The starting design was a 122-residue nanobody directed at a bacterial FAS1-like dehydratase domain-containing protein.

Target sequence: MTTDYQEEERQVMANLDYDRSVVGVEVEVGHHEVTKEKIIEYAEALGETNPLYLDEEFAKGTPYGGIIAPPLFYNMFSLASGLDPKVNFGTTGFDAGQHAEFFEPVRPGDTIYATSEISSVYAKTGRTGTMVFTVRRTSYRNQNGELTTVVERRNVRRDIRK

Starting nanobody: EVQLQASGGGFVQPGGSLRLSCAASGATLSGRIVGWFRQAPGKEREFVSAIPLFPGGRHYYADSVKGRFTISRDNSKNTVYLQMNSLRAEDTATYYCAWVLDVKRPDEVDYWGQGTQVTVSS

A model of the two together, with the target as the first chain:
């Protein structure tokens, strides 16, 4: 049996005004050369003290064999806008957070390629009204085609129940 | 959705050559990874080759084809090629191209389109 909220949610999704053709379409949004100097500069700006990011002699003694970038180094990359699903819903919107997964470390001499896609658009309906979520997934790969980071960011459009 | 379509298969004698094409429609190939896979009747699908479409990207080959097959890209045609030389009977299979998410995990493929048949026989 469908509850009132589940049926309302289904109706919102059925009538939702957005570009369904961009969902699942991955496009390149940038590439960035990584240098040891950029890694150290970023780490210092954040107040990092881990010598893996700062001290080449220390890092050479680790399984990495050299300095690597801190996990959040991808935030330094300027990216072009990806595809826009043009969700037309509600009167307000906000960033509902992000989640990142980490794979290969980023090393000096890497070139990091970023691609972006809208992985899903969905609605949730409850006592306070309906929220429409847009999930953007950005995948970062080094020049060898190995993933380094996958970041999912959620944006919400909402219409508050009167 | 951007789709990849493999073509260029056919019949060839042992020792012969064929060139397969993998064409994308819609979005550009740039910044992505294209892989070639093959499946002989009654066998599991296996990895053949992959090309990250980045400047200076390293090309990857299965041990069974290394030195005989060459993967390449034509930037002007949004197409990846697999040049197959010194073909052997064991290369007989249906060949597929697909988007590869990570070259360390080539089996993680979301969509398998129609393949192109390669038959190596006298």
């Amino acid at each position: 049996m469908t509850t009132d909220y589940q049926e309302e949610e289904r109706q919102v999704m059925a009538n939702l005004d957005y570009d369904r053709s961009v969902v699942g379409v991955e496009v390149e949004v940038g590439h960035h050369e990584v240098t040891k100097e950029k890694i150290i500069e970023y780490a210092e700006a954040l107040g990092e003290t881990n010598p893996l990011y700062l001290d080449e002699e220390f890092a050479k003694g680790t399984p990495y064999g050299g300095i690597i970038a801190p996990p959040l180094f991808y935030n330094m990359f300027s990216l072009a806008s990806g595809l826009d699903p043009k969700v037309n819903f509600g009167t307000t919107g906000f960033d509902a957070g992000q989640h990142a997964e980490f794979f290969e470390p980023v090393r000096p001499g890497d070139t990091i390629y970023a691609t972006s896609e809208i992985s899903s658009v969905y609605a949730k309906t409850g006592r306070t009204g309906t929220m429409v979520f847009t999930v953007r997934r950005t995948s970062y790969r080094n020049q060898n085609g190995e993933l380094t980071t996958v970041v999912e960011r959620r944006n919400v459009r909402r219409d508050i129940r009167k | 959705e951007v789709q990849l379509q493999a073509s260029g298969g056919g019949f060839v004698q042992p020792g012969g050559s064929l060139r397969l094409s993998c064409a994308a429609s819609g979005a550009t190939l740039s910044g992505r990874i294209v892989g070639w896979f093959r499946q002989a009747p009654g066998k599991e699908r296996e990895f053949v080759s992959a090309i990250p479409l980045f400047p200076g990207g390293r090309h990857y080959y299965a041990d069974s084809v290394k030195g005989r097959f060459t993967i390449s890209r034509d930037n002007s045609k949004n197409t990846v090629y697999l040049q197959m030389n010194s073909l052997r009977a064991e290369d007989t299979a249906t060949y597929y191209c697909a988007w590869v998410l990570d070259v360390k995990r080539p089996d993680e493929v979301d969509y398998w389109g129609q393949g192109t048949q390669v038959t190596v026989s006298s």

All structures and binding outcomes described here were computed, and none was measured. Residues are numbered sequentially along each chain, without an antibody numbering scheme, and every swap was made in the binder.

The nanobody sat around a strand and loop running from R141 to L147 of the target. In CDR3, the backbones of L101 and V103 hydrogen-bonded to target R141 and G145, respectively, K104 formed a salt bridge with target E104, and R105 rested on target F103. F54 in CDR2 lay against target Y113, R141 and Q143, while framework Y60 hydrogen-bonded to the backbone of target N144. CDR1 met an acidic stretch, where R32 paired with target E26.

Trial 1 made the swap D102E in CDR3, lengthening an aspartate that lay against target E146 and L147. The predicted verdict was detrimental, and the starting design was kept. The variant could not be placed reliably on the target. Since the charge was unchanged, the position may be sensitive to side-chain length.

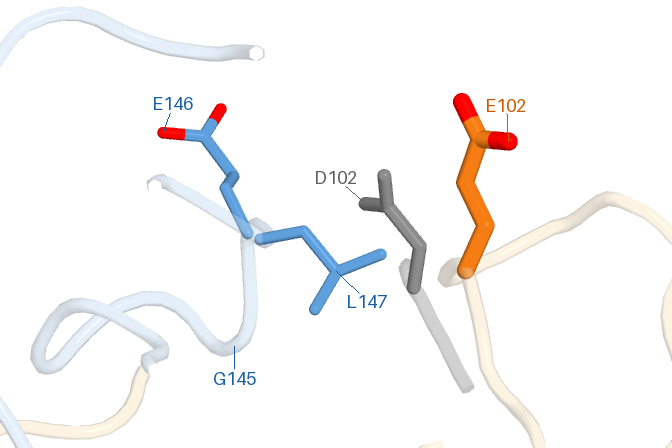
D102E is overlaid on the earlier pose, with the old side chain gray, the new one orange and target G145, E146 and L147 blue. Only one of the repeated predictions is pictured each time, with dashes for its possible hydrogen bonds; the text follows the consensus of the predictions, so the two can differ.

Trial 2 combined S30R, P55M and V103Y. S30 had hydrogen-bonded to target E28, P55 had rested on target Y113, and V103 had fitted against target G145 and E146. The computed effect on binding, judged against the start, was a reduction. No dependable pose emerged. A tyrosine might crowd the backbone pairing at 103, but the swaps could not be judged separately.

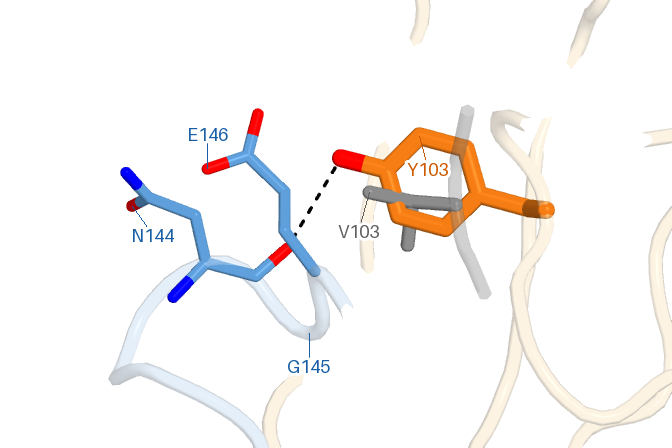
V103Y is shown beside target N144, G145 and E146.

Trial 3 tested L101R, at the CDR3 leucine whose backbone bonded to target R141. Modelled in complex with the target, the variant was seemingly a far stronger binder, and it became the best design so far. The arginine kept the backbone bond and came near target R137, a like charge, so the contacts did not explain the gain. One possibility is longer-range attraction to the site's many glutamates.

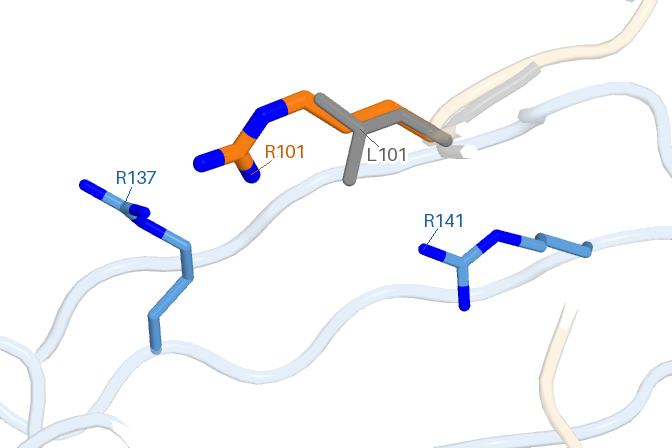
L101R is shown with target R137 and R141.

Trial 4 paired G31A with R101L. G31 in CDR1 had only grazed target E28 and T115, while R101 held the bond to target R141. The variant was predicted to be strongly detrimental to binding. A31 settled against target E28, and the leucine retained the backbone bond. Because this reversed the previous swap, losing the arginine was the likeliest cause.

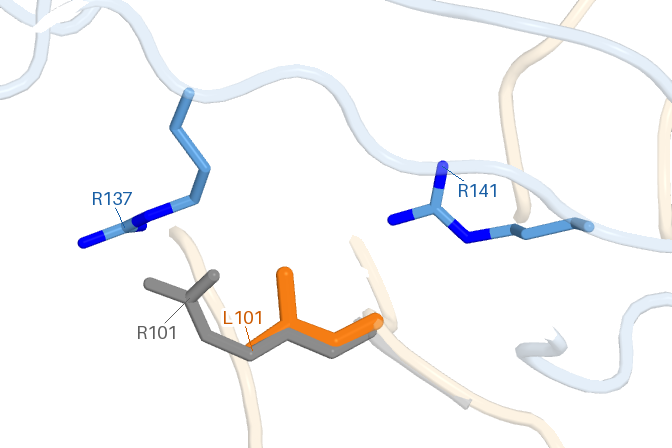
R101L is shown with target R137 and R141.

Trial 5 combined R58Q, at a CDR2 residue that brushed target N144, with R101W, at the arginine near target R137 and R141. Against the best design so far, the predicted effect was a large reduction in binding. Q58 still brushed target N144, and W101 kept the backbone bond. That bond alone seemed insufficient, although removing either arginine could have contributed to the loss.

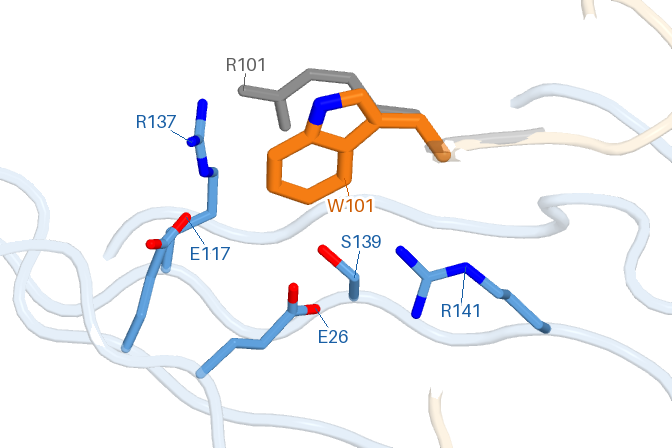
R101W is shown among target E26, E117, R137, S139 and R141.

Trial 6 brought together G31I, I33P and V109A. G31 had lightly touched target E28 and T115, I33 had rested on target G145, and V109 had no lasting contact. The modelled variant seemed about the same as a binder and was not kept. I31 met target E26, and P33 stayed on target G145. Binder R32 gained a salt bridge to target E117 but approached the positive target R141. In CDR2, P52 moved from target G145 to N144, F54 left target R141, and P55 left target Y113. These gains and losses may have cancelled.

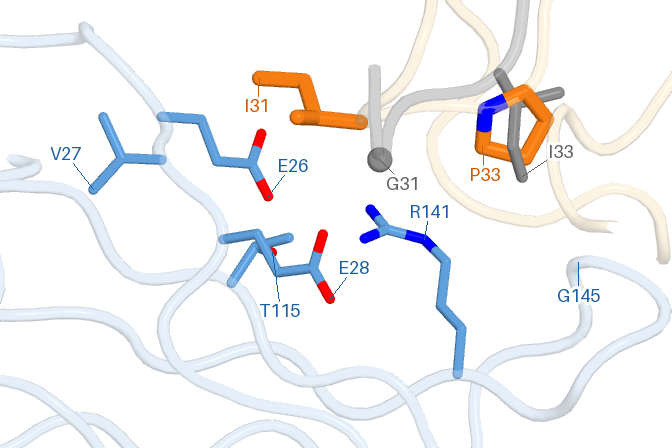
G31I and I33P are shown with target E26, V27, E28, T115, R141 and G145.

Trial 7 tested S30R alone, at a serine that by then only skimmed target E28. The computed verdict was detrimental. R30 formed a salt bridge with that glutamate, but exposed charge pairs often fail to repay the cost of shedding water and immobilizing a long side chain, which may have happened here.

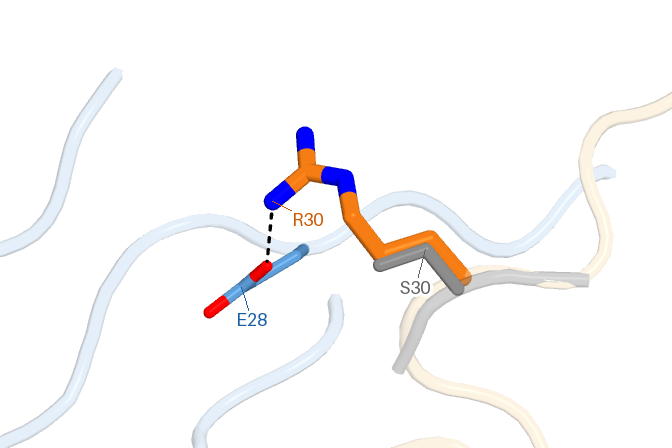
S30R is shown next to target E28.

Trial 8 paired P52Y with V103R. Both old residues had lain against target G145, and V103 also touched target E146. The effect on predicted binding was a large reduction, with no trustworthy placement of the nanobody. Two larger side chains facing the same loop may have left too little room for the backbones to meet.

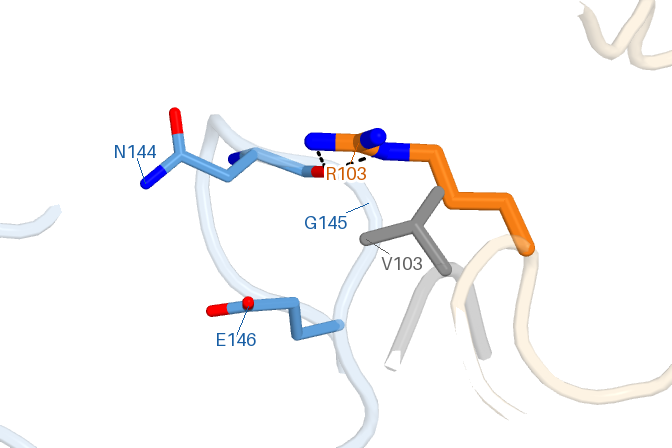
V103R is shown beside target N144, G145 and E146.

Trial 9 combined G31I and I33P with D107E. As before, G31 grazed target E28 and T115 and I33 rested on target G145, while D107 in CDR3 had no stable partner. In the modelled complex this was seemingly a stronger binder, and all three swaps joined R101 in the best design so far. I31 now lay against target E28 and T115, P33 stayed on target G145, and the shifts in R32 and CDR2 from trial 6 recurred. The different seating of I31 may have helped, but the two trials also differed at 107 and 109, so no single swap earned the credit.

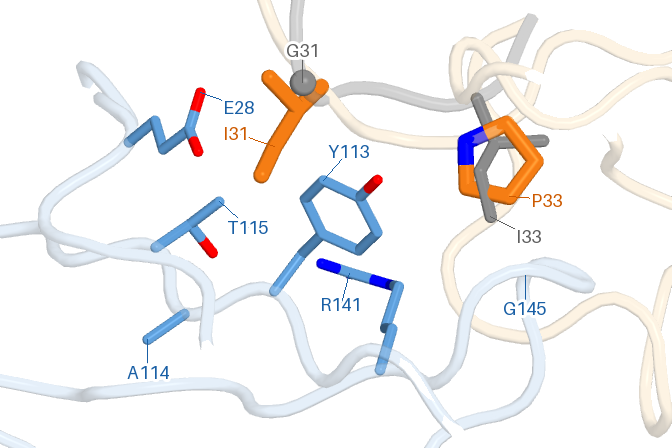
G31I and I33P are shown with target E28, Y113, A114, T115, R141 and G145.

Trial 10 made the swap R58I. By this stage R58 leaned on target N144 and hydrogen-bonded to it through its own backbone. The prediction was detrimental. Isoleucine preserved both interactions, leaving the loss unexplained by contacts, though the arginine's charge may have mattered.

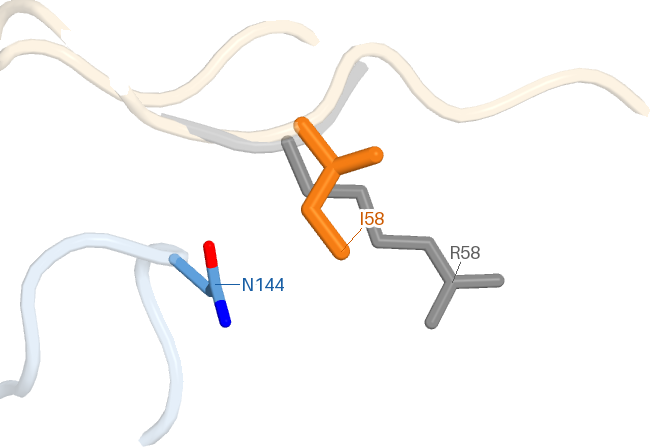
R58I is shown beside target N144.

Trial 11 tested L53P, at a CDR2 leucine without a persistent target contact. The computed effect on binding was neutral, and the swap was set aside. Proline made no lasting contact either, and the loop apparently tolerated its more restricted backbone.

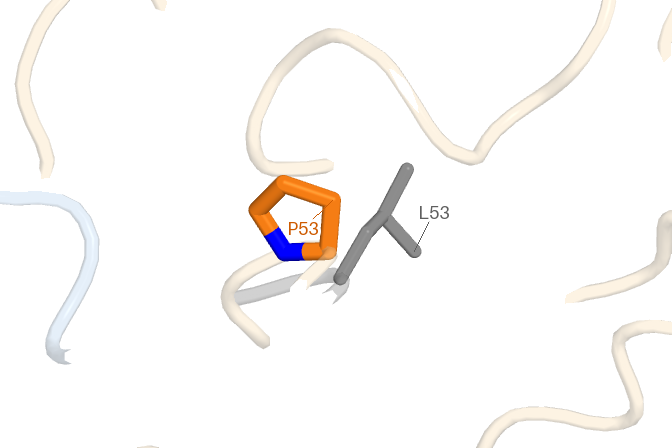
L53P is shown with no target residue near enough to draw.

Trial 12 introduced D102Y, where the aspartate lay against target L147 and hydrogen-bonded to its backbone. Modelled with the target, the variant appeared a far weaker binder and had no reliable pose. Together with D102E, this suggested that a short carboxylate suited the spot, accepting a backbone hydrogen bond at a distance that longer side chains could not easily match.

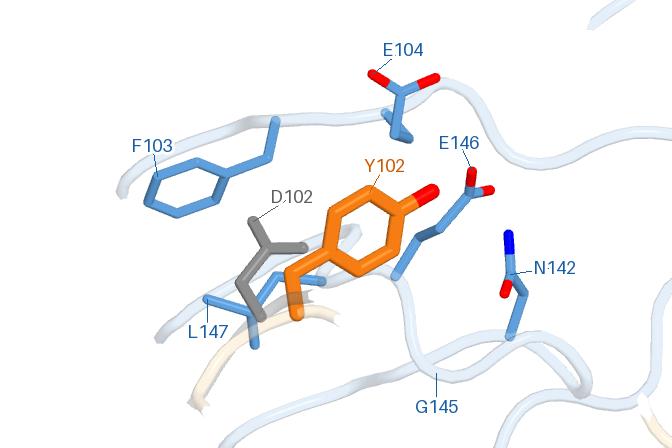
D102Y is overlaid on the earlier pose, near target F103, E104, N142, G145, E146 and L147.

Trial 13 paired S30R with L53P, at positions that both lacked steady contact in the best design so far. The predicted verdict was beneficial, and both swaps were carried forward. Neither new residue engaged the target consistently, so the contacts offered no explanation. L53P alone had been neutral, and S30R had been unfavorable before CDR1 changed. Their value seemed to depend on context, perhaps through loop shape or overall charge.

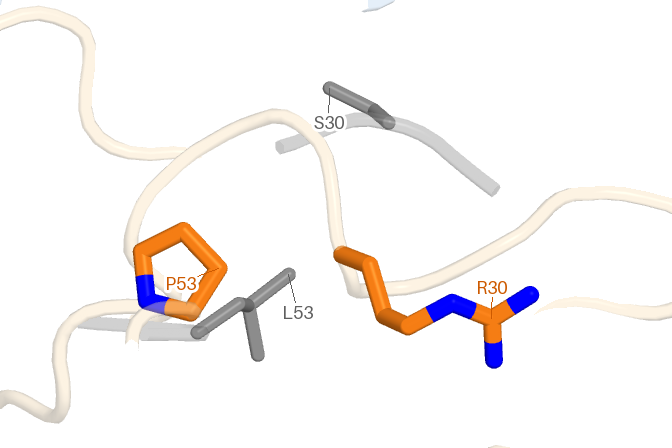
S30R and L53P are shown with the earlier binder overlaid on the variant's pose and no target residue near enough to draw.

Trial 14 combined P52S, R101I and D102Y. P52 had rested on target N144, R101 had bonded to target R141 and touched target L147, and D102 had bonded to the backbone of that leucine. Judged against the best design so far, predicted binding fell sharply, and the pose was uncertain. D102Y had been damaging alone and might have sufficed, although the other swaps could have added to the loss.

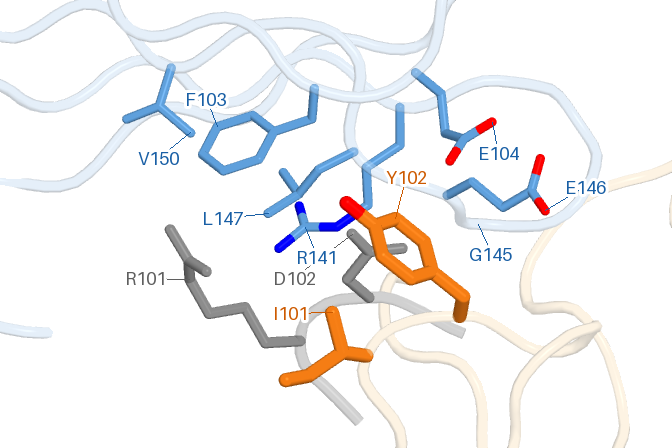
D102Y and R101I are shown among target F103, E104, R141, G145, E146, L147 and V150.

Trial 15 replaced two prolines through P33Q and P55W. P33 had nestled against target R141 and G145, while P55 only grazed target Y113. The modelled variant was seemingly a much weaker binder, with no convincing position on the target. Looser loops or added bulk were plausible causes, but neither swap was isolated.

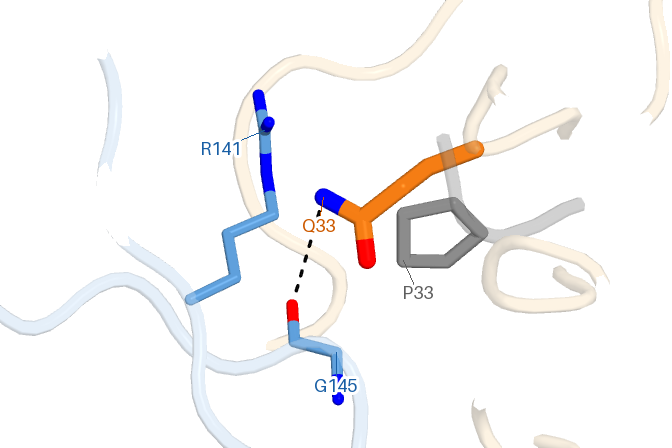
P33Q is shown with target R141 and G145.

Trial 16 paired P52S, at the proline on target N144, with R101V, at the arginine contacting target R141 and L147. The computed verdict was strongly detrimental. S52 stayed on target N144 and added a hydrogen bond to the backbone of target Q143, while binder F54 and P55 gained contact with target G145 and Y113, respectively. V101 kept the backbone bond but no longer reached target L147. The added contacts probably could not offset losing the arginine, though P52S may have had its own cost.

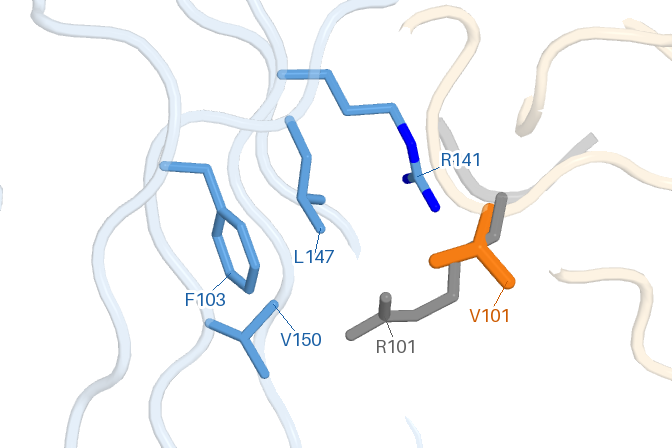
R101V is shown with target F103, R141, L147 and V150.

Trial 17 made the neighboring swaps G57N and R58N. G57 had skimmed target Q143 and N144, and R58 had lain against the latter, held by a backbone hydrogen bond. The predicted effect on binding was a reduction. N57 only brushed target Q143, and N58 lost the bond and kept just a faint contact with target N144. This looser hold on the target loop may explain the result.

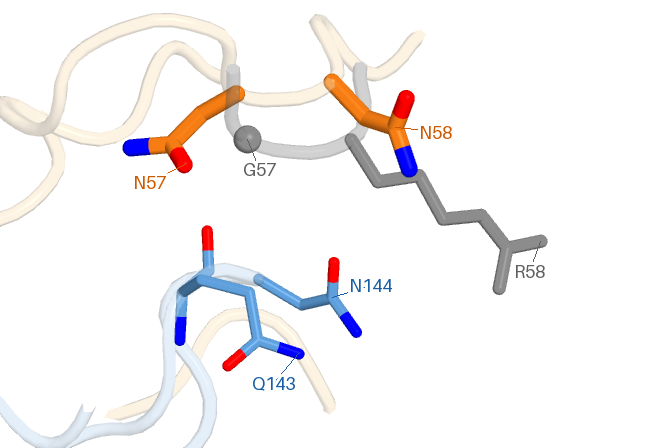
G57N and R58N are shown beside target Q143 and N144.

Trial 18 combined P55M, D102G and V103Y. P55 had lightly touched target Y113, while D102 and V103 had bonded to the target backbone at L147 and G145. As modelled, the variant seemed a far weaker binder and could not be positioned with confidence. Glycine removed the carboxylate at 102 and tyrosine enlarged 103, so disruption of CDR3 was a reasonable inference, without any one swap being singled out.

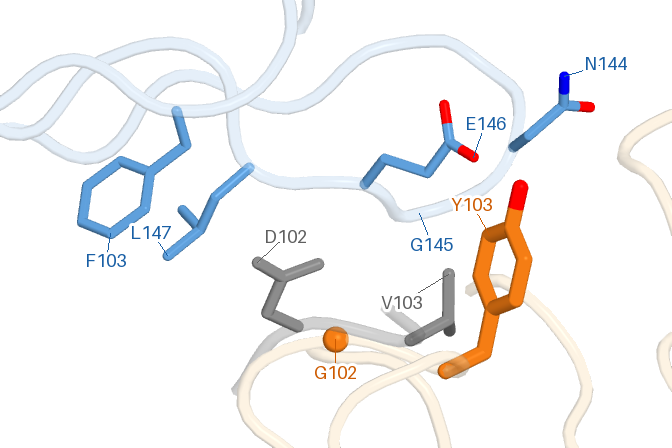
V103Y and D102G are overlaid on the earlier pose, near target F103, N144, G145, E146 and L147.

The best design overall came from trial 13 and carried S30R, G31I, I33P, L53P, L101R and D107E. It was predicted to bind far better than the start, and its interface was modelled with confidence.

Final nanobody: EVQLQASGGGFVQPGGSLRLSCAASGATLRIRPVGWFRQAPGKEREFVSAIPPFPGGRHYYADSVKGRFTISRDNSKNTVYLQMNSLRAEDTATYYCAWVRDVKRPEEVDYWGQGTQVTVSS

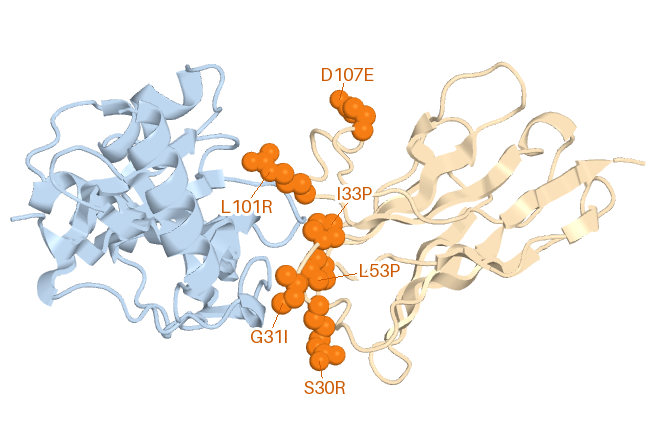
The whole final complex is shown with the target pale blue, the binder pale orange and the side chains that differ from the start as orange spheres.

The predictions favored a binder that held the target's R141 to L147 segment through CDR3. Arginine at binder position 101 gave the only large gain, and every variant replacing it with a hydrophobic residue fared far worse, though each carried other swaps. Position 102 favored a short aspartate bonded to the backbone of target L147, and 103 appeared to suit a compact valine paired with target G145. In CDR2, P52 and R58 met target N144, and no variant replacing either held its ground. In CDR1, I31 lay on target E26 and V27 and P33 on target R141 and G145, but these residues, like R30, P53 and E107, were favored only in combination. Binder R32 and K104 supplied salt bridges, and F54, Y60 and R105 completed the interface, although none was varied. The predictions argued against bulky residues at 102 and 103, against giving up the arginines at 58 and 101, and against assuming that an added salt bridge or hydrogen bond makes a better design.